# Side-chain substitutions in a minibinder against a Cellulomonadaceae O-methyltransferase

The site considered here, on an O-methyltransferase from Cellulomonadaceae, mixes nonpolar side chains with serine hydroxyls, backbone polar groups and charged residues. A binder must cover the nonpolar surface without stranding polar groups that give up their water. All structures and effects below are predicted, and no binding measurement contributes to them.

Target sequence: MGPDLRRLLAELHEEGRRHDAAEPEHRRRRRNLEPDAAEWLWWHVQAVAAGRVVEIGTSNGYSTIWLADAVAATNGVLTSVDVDAAAQDVAAAHLLRAELTAELVTADGGAWLSTCSPGSVDVLFLDSDRSRYPAWWPAVQAALRPGGSLVIDNAISHAEEVQPFADLLRAAPGWVTALSPLGKGQLLAVAPS

Starting binder, 63 residues: MSPRILLLFIIIALQAVYAFARVANGEYDPNDEDLNEKQIEDALEELAKDFEQFLEDFRKAAQ

In silico complex, binder last:
């Protein structure tokens, strides 16, 4: 990753921190991925040579830029899905500044996942409404390739909200789970081979 | 055991050492609404139990 892009990411992260410190309404906060967790996710995408990466929950595009740079290095593609079209506009502007490419889709995350070709996704990153994840489980299973990676953000900070989905993952035959303590916690899962 | 799964647990163990160091240095705000030190400590305890189970499974597979 080049120094200009690292500078842009640091700027966006600091701006997000200032925005959230000034925002009394918790629901309106950006709650960007922490830099250490973002850098690990960026490394992981490259380490597995991911050809297809999907993000559910674009928000303002902070993690989207990290993932877009990672897939540029793998000659892969990134799709980032959010229900909020205005969020996608903000993310598009940031991607343009970064000189990076991603497919930005305004849709329900579960509905969009159900349209994926089976086994077509190498890495799936969930950073959306955690209460919806259990209902998405059949679509997640179908979309991930054998041995593909699932990453669920906020697995420590919002452990109670993630728990129903974590229980499904831990009970699923052949799936391997591990809790990463970076950032606000990421629950990692690897689909059966 | 898959080599990818083994590598994943090794990486998580290194991340846990990093997180322990941050706790010891007081780098988590105990009043943070999103993430506090107690939540990290609880997660590290759970990870330690998962890692003990992983090592036992690895030891059995090596026999």
């Amino acid at each position: 990753m080049g120094p200009d892009l690292r500078r842009l990411l640091a700027e966006l992260h600091e701006e997000g921190r200032r925005h959230d410190a000034a925002e009394p309404e918790h629901r309106r906060r950006r709650r960007n991925l922490e830099p250490d967790a973002a850098e690990w996710l960026w490394w992981h995408v490259q380490a597995v040579a991911a050809g297809r990466v999907v993000e559910i929950g674009t928000s303002n595009g902070y993690s989207t830029i990290w993932l877009a740079d990672a897939v540029a290095a793998t000659n892969g593609v990134l799709t980032s899905v959010d229900v909020d079209a205005a969020a996608q506009d903000v993310a598009a502007a940031h991607l343009l500044r970064a000189e990076l490419t991603a497919e930005l889709v305004t849709a329900d995350g579960g509905a969009w996942l159900s349209t994926c070709s089976p086994g077509s996704v190498d890495v799936l990153f969930l950073d959306s409404d955690r209460s919806r994840y259990p209902a998405w489980w059949p679509a997640v299973q179908a979309a991930l390739r054998p041995g593909g990676s699932l990453v669920i953000d906020n697995a420590i900070s919002h452990a109670e909200e993630v728990q129903p989905f974590a229980d499904l993952l831990r009970a699923a035959p052949g799936w391997v789970t591990a809790l990463s303590p970076l950032g606000k916690g990421q629950l990692l899962a690897v689909a059966p081979s | 055991m898959s080599p990818r799964i083994l590598l994943l647990f090794i990486i998580i163990a290194l991340q846990a050492v990093y997180a322990f160091a941050r706790v010891a240095n007081g780098e988590y705000d105990p009043n943070d609404e999103d993430l506090n030190e107690k939540q990290i400590e609880d997660a590290l305890e759970e990870l330690a139990k998962d890692f003990e189970q992983f090592l036992e499974d690895f030891r059995k597979a090596a026999q």

The binder has two helices joined by a loop. Its first helix lies against target W43, V176, A178, S180, P181, L182, L188 and V190, while its loop and second helix reach target I156, S157 and K184. Each variant is made from, and compared with, the working design: the best one up to that point.

## Q15L

After Q15L, the binder likely binds far more loosely. Binder Q15, in the first helix, hydrogen-bonds to target S180 and rests against P181 and L182. Leucine offers nonpolar bulk but cannot form that bond, and the variant has no reliably modelled binding arrangement. The amide probably helps fix the helix in place.

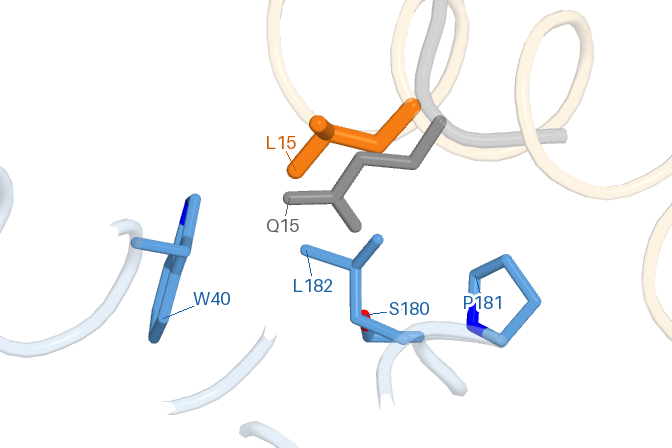
Q15L near target W40, S180, P181 and L182, with the old side chain gray, the new one orange and target residues blue. Here and below, any dashes link polar atoms that lie close in one sampled model; the text follows the consensus of the predictions, so the two can differ.

## Q39K

For this binder, Q39K is predicted to help binding. Lysine, in the second helix, keeps the glutamine's hydrogen bond to the backbone of target S157. Elsewhere, binder E46 and D50 gain salt bridges to target R170, while binder R22 loses its bridge to target D36. The benefit may come from this redistribution, since the local contact is unchanged. Q39K enters the working design.

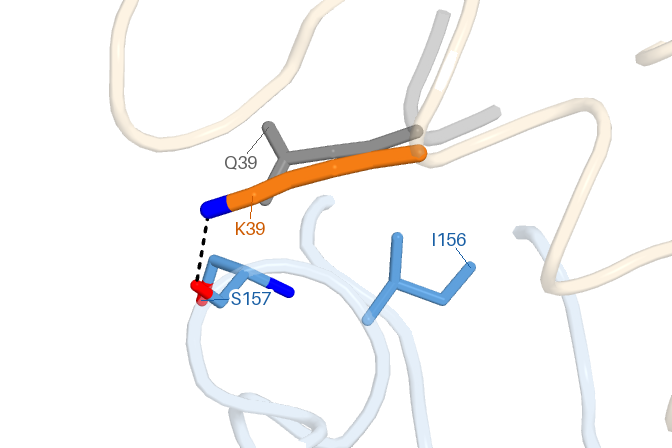
Q39K with target I156 and S157.

## L35Y

The predicted consequence of L35Y is that binding worsens. In the binder's loop, L35 touches target I156 and K184. Tyrosine keeps these contacts and adds hydrogen bonds to the backbone of target P181 and G183, although binder D50 loses one to target T177. The local gains do not explain the decline; accommodating the ring may carry a cost.

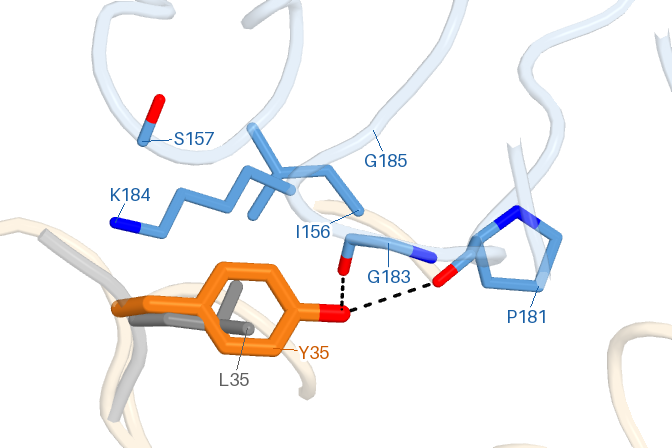
L35Y with target I156, S157, P181, G183, K184 and G185.

## L44P

Predicted affinity after L44P is greatly reduced. Binder L44 only grazes target P181, yet with proline no dependable complex emerges. Proline lacks the backbone NH that a helix needs, so distortion of the second helix is a likelier cause than loss of that marginal contact.

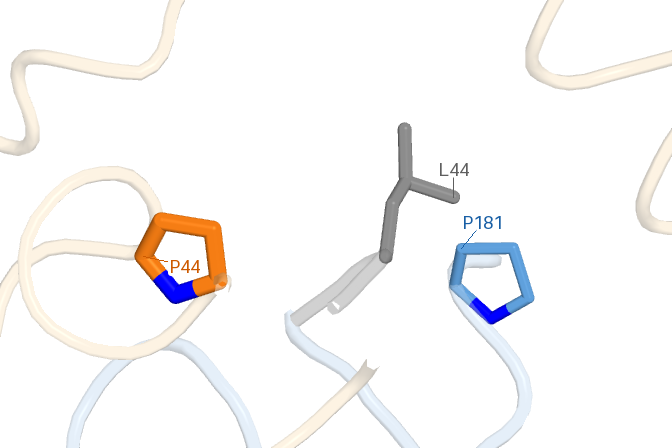
L44P beside target P181, with the variant laid onto the earlier design's pose.

## A19L

The A19L variant is expected to associate far less readily than the working design. Binder A19, in the first helix, sets its methyl group against target P181. With leucine, the binder's placement becomes uncertain, which suggests that the helix passes too close to the proline ring to admit a larger side chain.

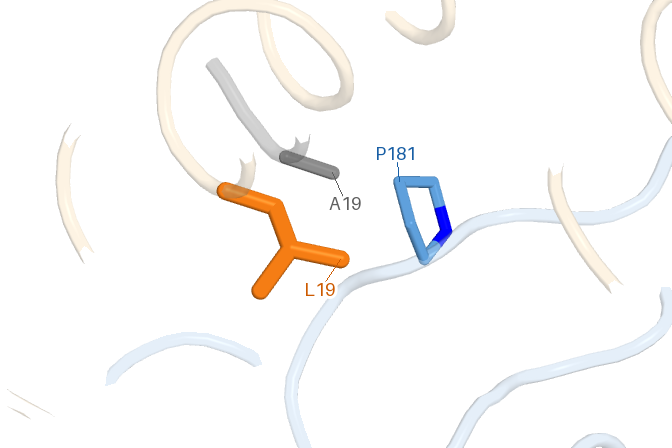
A19L beside target P181.

## R22K+F58Y

After R22K+F58Y, the binder likely binds about as before. Neither position, in the first and second helix respectively, holds a persistent contact with the target before or after substitution. Both changes are also conservative, retaining a positive charge and an aromatic ring. The pair is not carried forward.

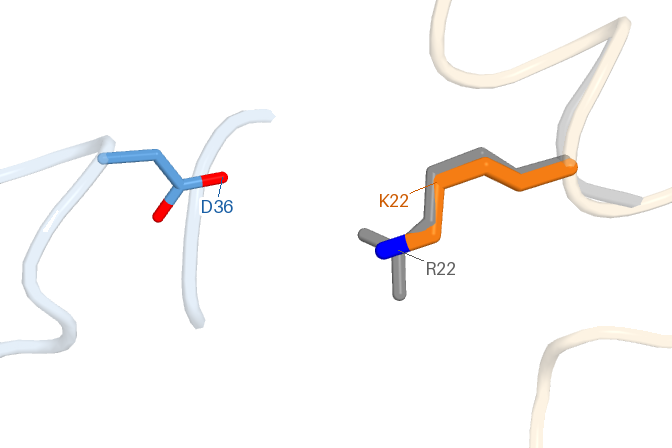
R22K, from the R22K+F58Y variant, with target D36.

## I5K

I5K is predicted to hinder binding. Near the start of the first helix, binder I5 covers target V176 and V190, whereas lysine reaches only V176. Neighbouring contacts shift, and binder F9 loses its own contact with target V176. A flexible, charged chain seems a poor replacement for isoleucine on this valine patch.

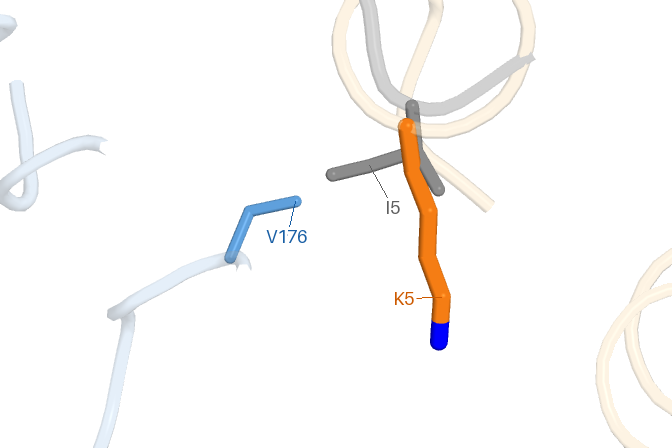
I5K beside target V176, with the old binder laid onto the new pose.

## I12L

With I12L, modelled binding improves greatly. Binder I12, in the first helix, only skims target A178, L179, S180 and L188, while leucine settles against S180. Leucine branches one carbon farther from the backbone and favors helices more, so it may both fit this surface better and steady the helix. The gain comes even though binder D50 loses its bonds to target R170 and T177. I12L joins Q39K in the working design.

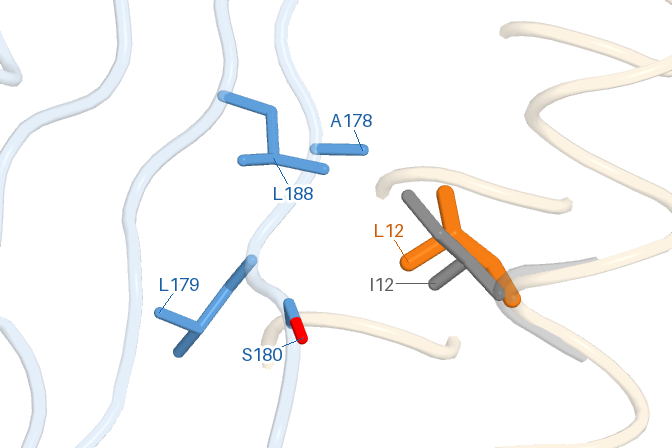
I12L with target A178, L179, S180 and L188.

## L12V

Computed affinity after L12V is reduced. Valine gives up the firm contact with target S180 and returns to the glancing contacts seen with isoleucine. The renewed salt bridge between binder D50 and target R170 does not compensate. Valine and isoleucine both branch at the β-carbon, supporting the inference that leucine's shape matters here.

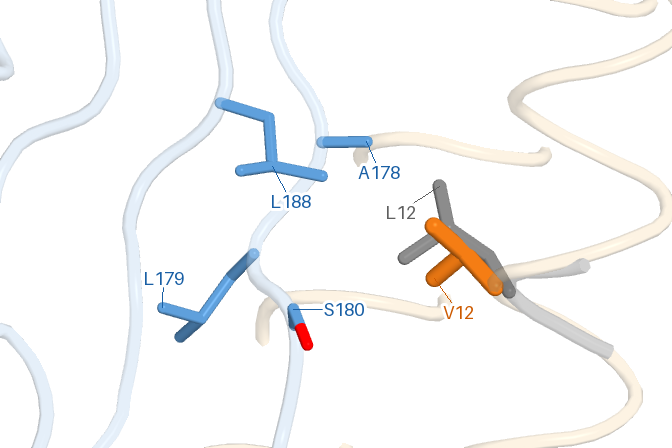
L12V with target A178, L179, S180 and L188.

## D34T+E46Y

The D34T+E46Y variant is predicted to associate much less readily. Binder D34, in the loop, lightly brushes target R31, I156, S157 and H158; binder E46, in the second helix, pairs with target R170 and lies against L179. The double variant cannot be placed with confidence. Losing the salt bridge is a plausible cause, but the two substitutions cannot be separated.

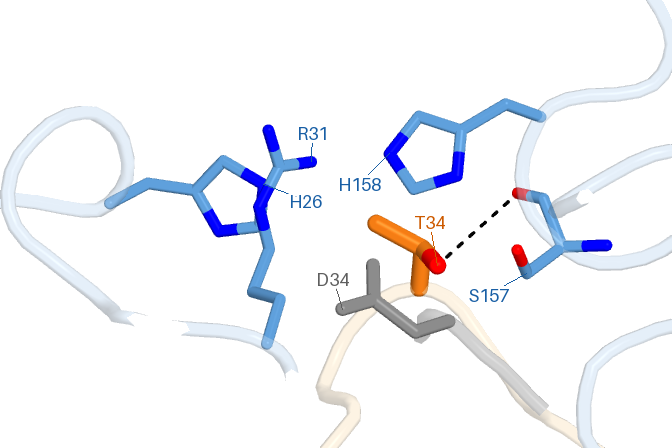
D34T, from the D34T+E46Y variant, with target H26, R31, S157 and H158.

## L8F+L47K

After L8F+L47K, the binder likely binds far more loosely. Binder L8, in the first helix, sits at the edge of contact with target W40, L188 and V190, and binder L47, in the second, touches target P181. No trustworthy arrangement is found for the variant. The phenyl ring may crowd the interface, the lysine may bury a charge, or both.

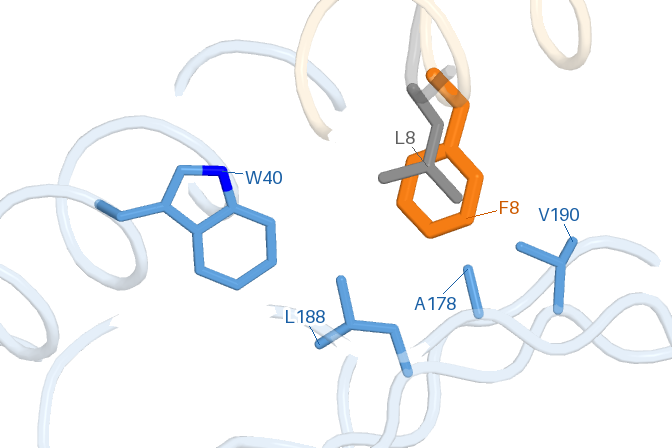
L8F, from the L8F+L47K variant, with target W40, A178, L188 and V190.

## D34H

D34H is essentially binding-neutral in the prediction. Histidine replaces the aspartate's faint loop contacts with firmer ones to target H26, S157 and H158, while binder K39 loses its hydrogen bond to target S157. These changes may offset each other, and aspartate appears dispensable here. The working design is unchanged.

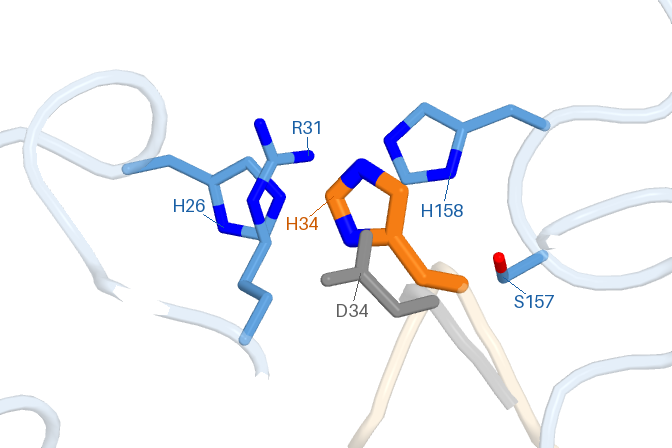
D34H with target H26, R31, S157 and H158.

## L12I+Q15N

Under L12I+Q15N, predicted binding worsens sharply. Binder I12 touches target S180 and L188, and binder N15 still meets target P181 and L182, but the hydrogen bond to S180 is gone. Asparagine, one methylene shorter than glutamine, probably cannot reach. Since the variant also reverses the favorable I12L substitution, the loss cannot be assigned to position 15 alone.

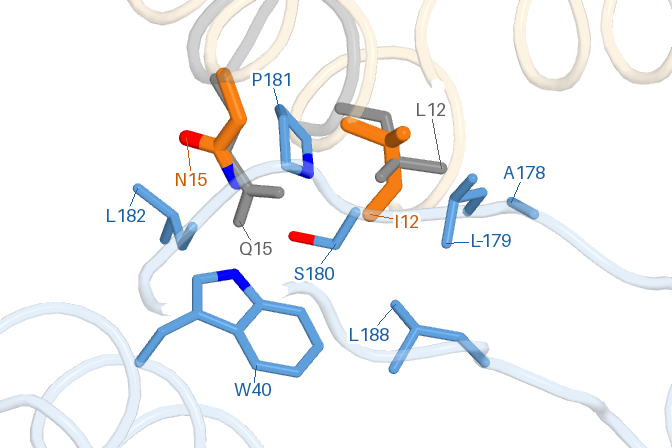
L12I+Q15N with target W40, A178, L179, S180, P181, L182 and L188.

## L8E+Q15D

Expected affinity after L8E+Q15D is much reduced, and no well-defined complex is obtained. The variant puts one carboxylate near target W40, L188 and V190, and another in place of the amide that bonds to target S180. Removing water from charges beside nonpolar surface is costly, so either substitution could be responsible.

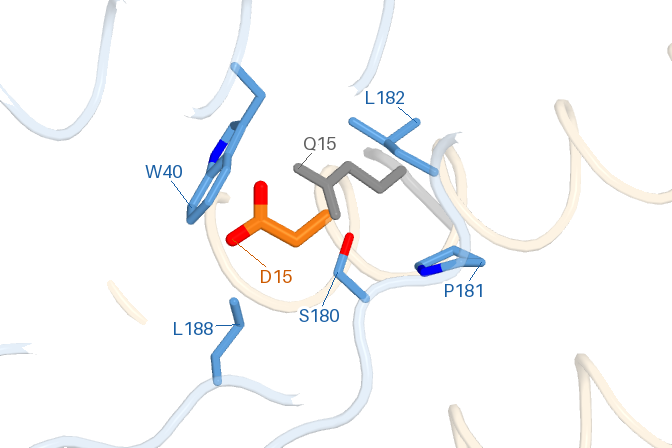
Q15D, from the L8E+Q15D variant laid onto the earlier design's pose, with target W40, S180, P181, L182 and L188.

## I11T+L35V

The I11T+L35V variant is predicted to associate more readily than the working design. In the first helix, threonine keeps the isoleucine's contact with target W43 and adds a hydrogen bond to target W40, a good match for tryptophan's combination of ring surface and polar NH. In the loop, valine retains target K184 but releases I156.

Elsewhere, binder R4 gains contact with target H44 and hydrogen bonds to S149 and the D122 backbone, while binder K39 loses its bond to target S157. Neither substitution is tested alone, so the credit belongs to the pair, and both enter the working design.

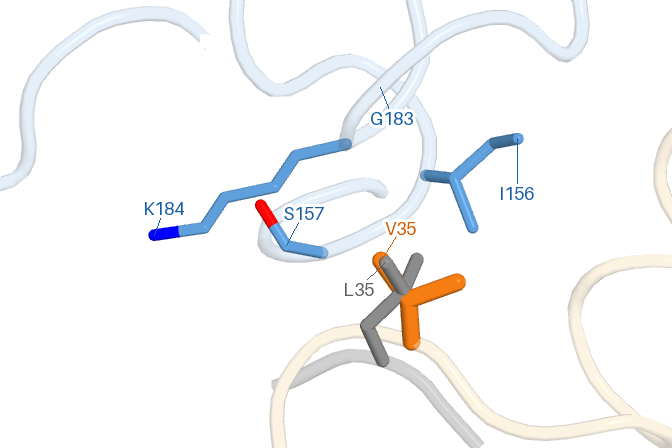
L35V, from the I11T+L35V variant, with target I156, S157, G183 and K184.

## F9E

After F9E, the binder likely binds much more loosely. Binder F9, in the first helix, covers target V176 and A178, whereas glutamate finds no lasting partner. The hydrogen bond from binder T11 to target W40 also disappears. Uncovering this nonpolar patch appears to unsettle the neighbouring part of the helix as well.

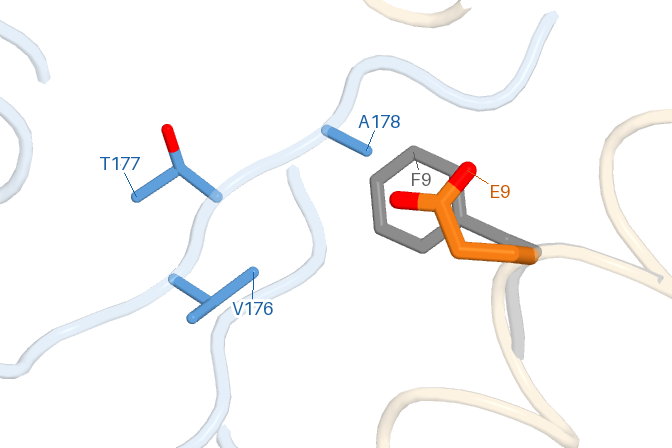
F9E with target V176, T177 and A178.

## I5M

I5M is predicted to hinder binding. Methionine touches target V176 and V190 just as isoleucine does, but binder R4 loses its contact with target H44 and its hydrogen bonds to the backbone of D122 and G147. Taken with I5K, this suggests that a compact, branched side chain seats this end of the helix better than a long, flexible one.

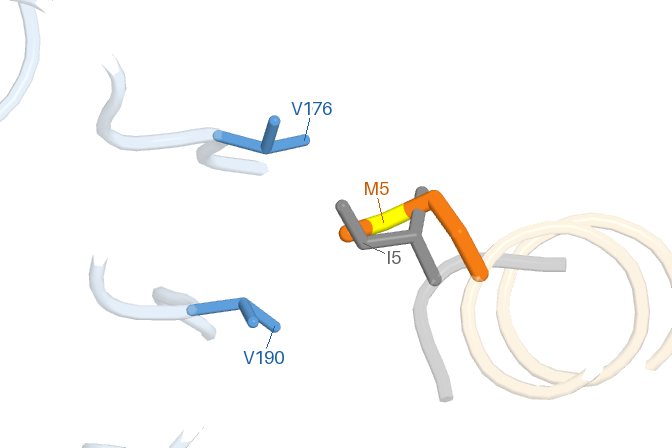
I5M with target V176 and V190.

## The final design

The best design overall carries I11T+I12L+L35V+Q39K and is predicted to bind far better than the starting binder, with a confidently modelled interface.

Final sequence: MSPRILLLFITLALQAVYAFARVANGEYDPNDEDVNEKKIEDALEELAKDFEQFLEDFRKAAQ

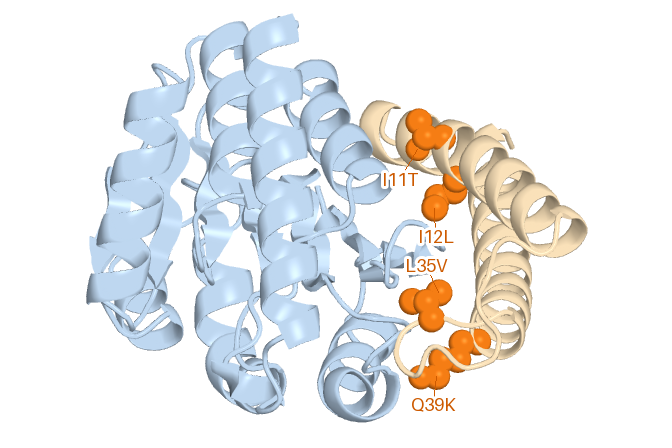
The whole final complex, with the target pale blue, the binder pale orange and the side chains that differ from the start as orange spheres.

## What this target wants from a binder

The predictions favor an interface carried mainly by the binder's first helix. They call for nonpolar cover of target V176, V190 and A178 by a branched I5 and an aromatic F9, leucine at binder position 12 against target S180 and L188, glutamine at 15 to hydrogen-bond with S180, and a small residue at 19 facing target P181. Binder R4 adds hydrogen bonds to target D122, G147 and S149, despite lying near the like charge of R145.

Threonine at binder position 11, beside target W40 and W43, is favored together with valine at 35, against target K184. Lysine is preferred to glutamine at binder position 39 and ends up against target I156. Binder positions 22, 34 and 58 appear to tolerate some change.

The predictions disfavor charge at binder positions 5 and 9, methionine at 5, β-branching at 12, loss of the glutamine at 15, added bulk at 19 or 35, and proline within the second helix. Binder L8, E46 and L47 are best retained, although the evidence comes only from paired substitutions. Additional contacts alone do not ensure better predicted binding; side-chain shape and the placement of polar groups appear to matter more.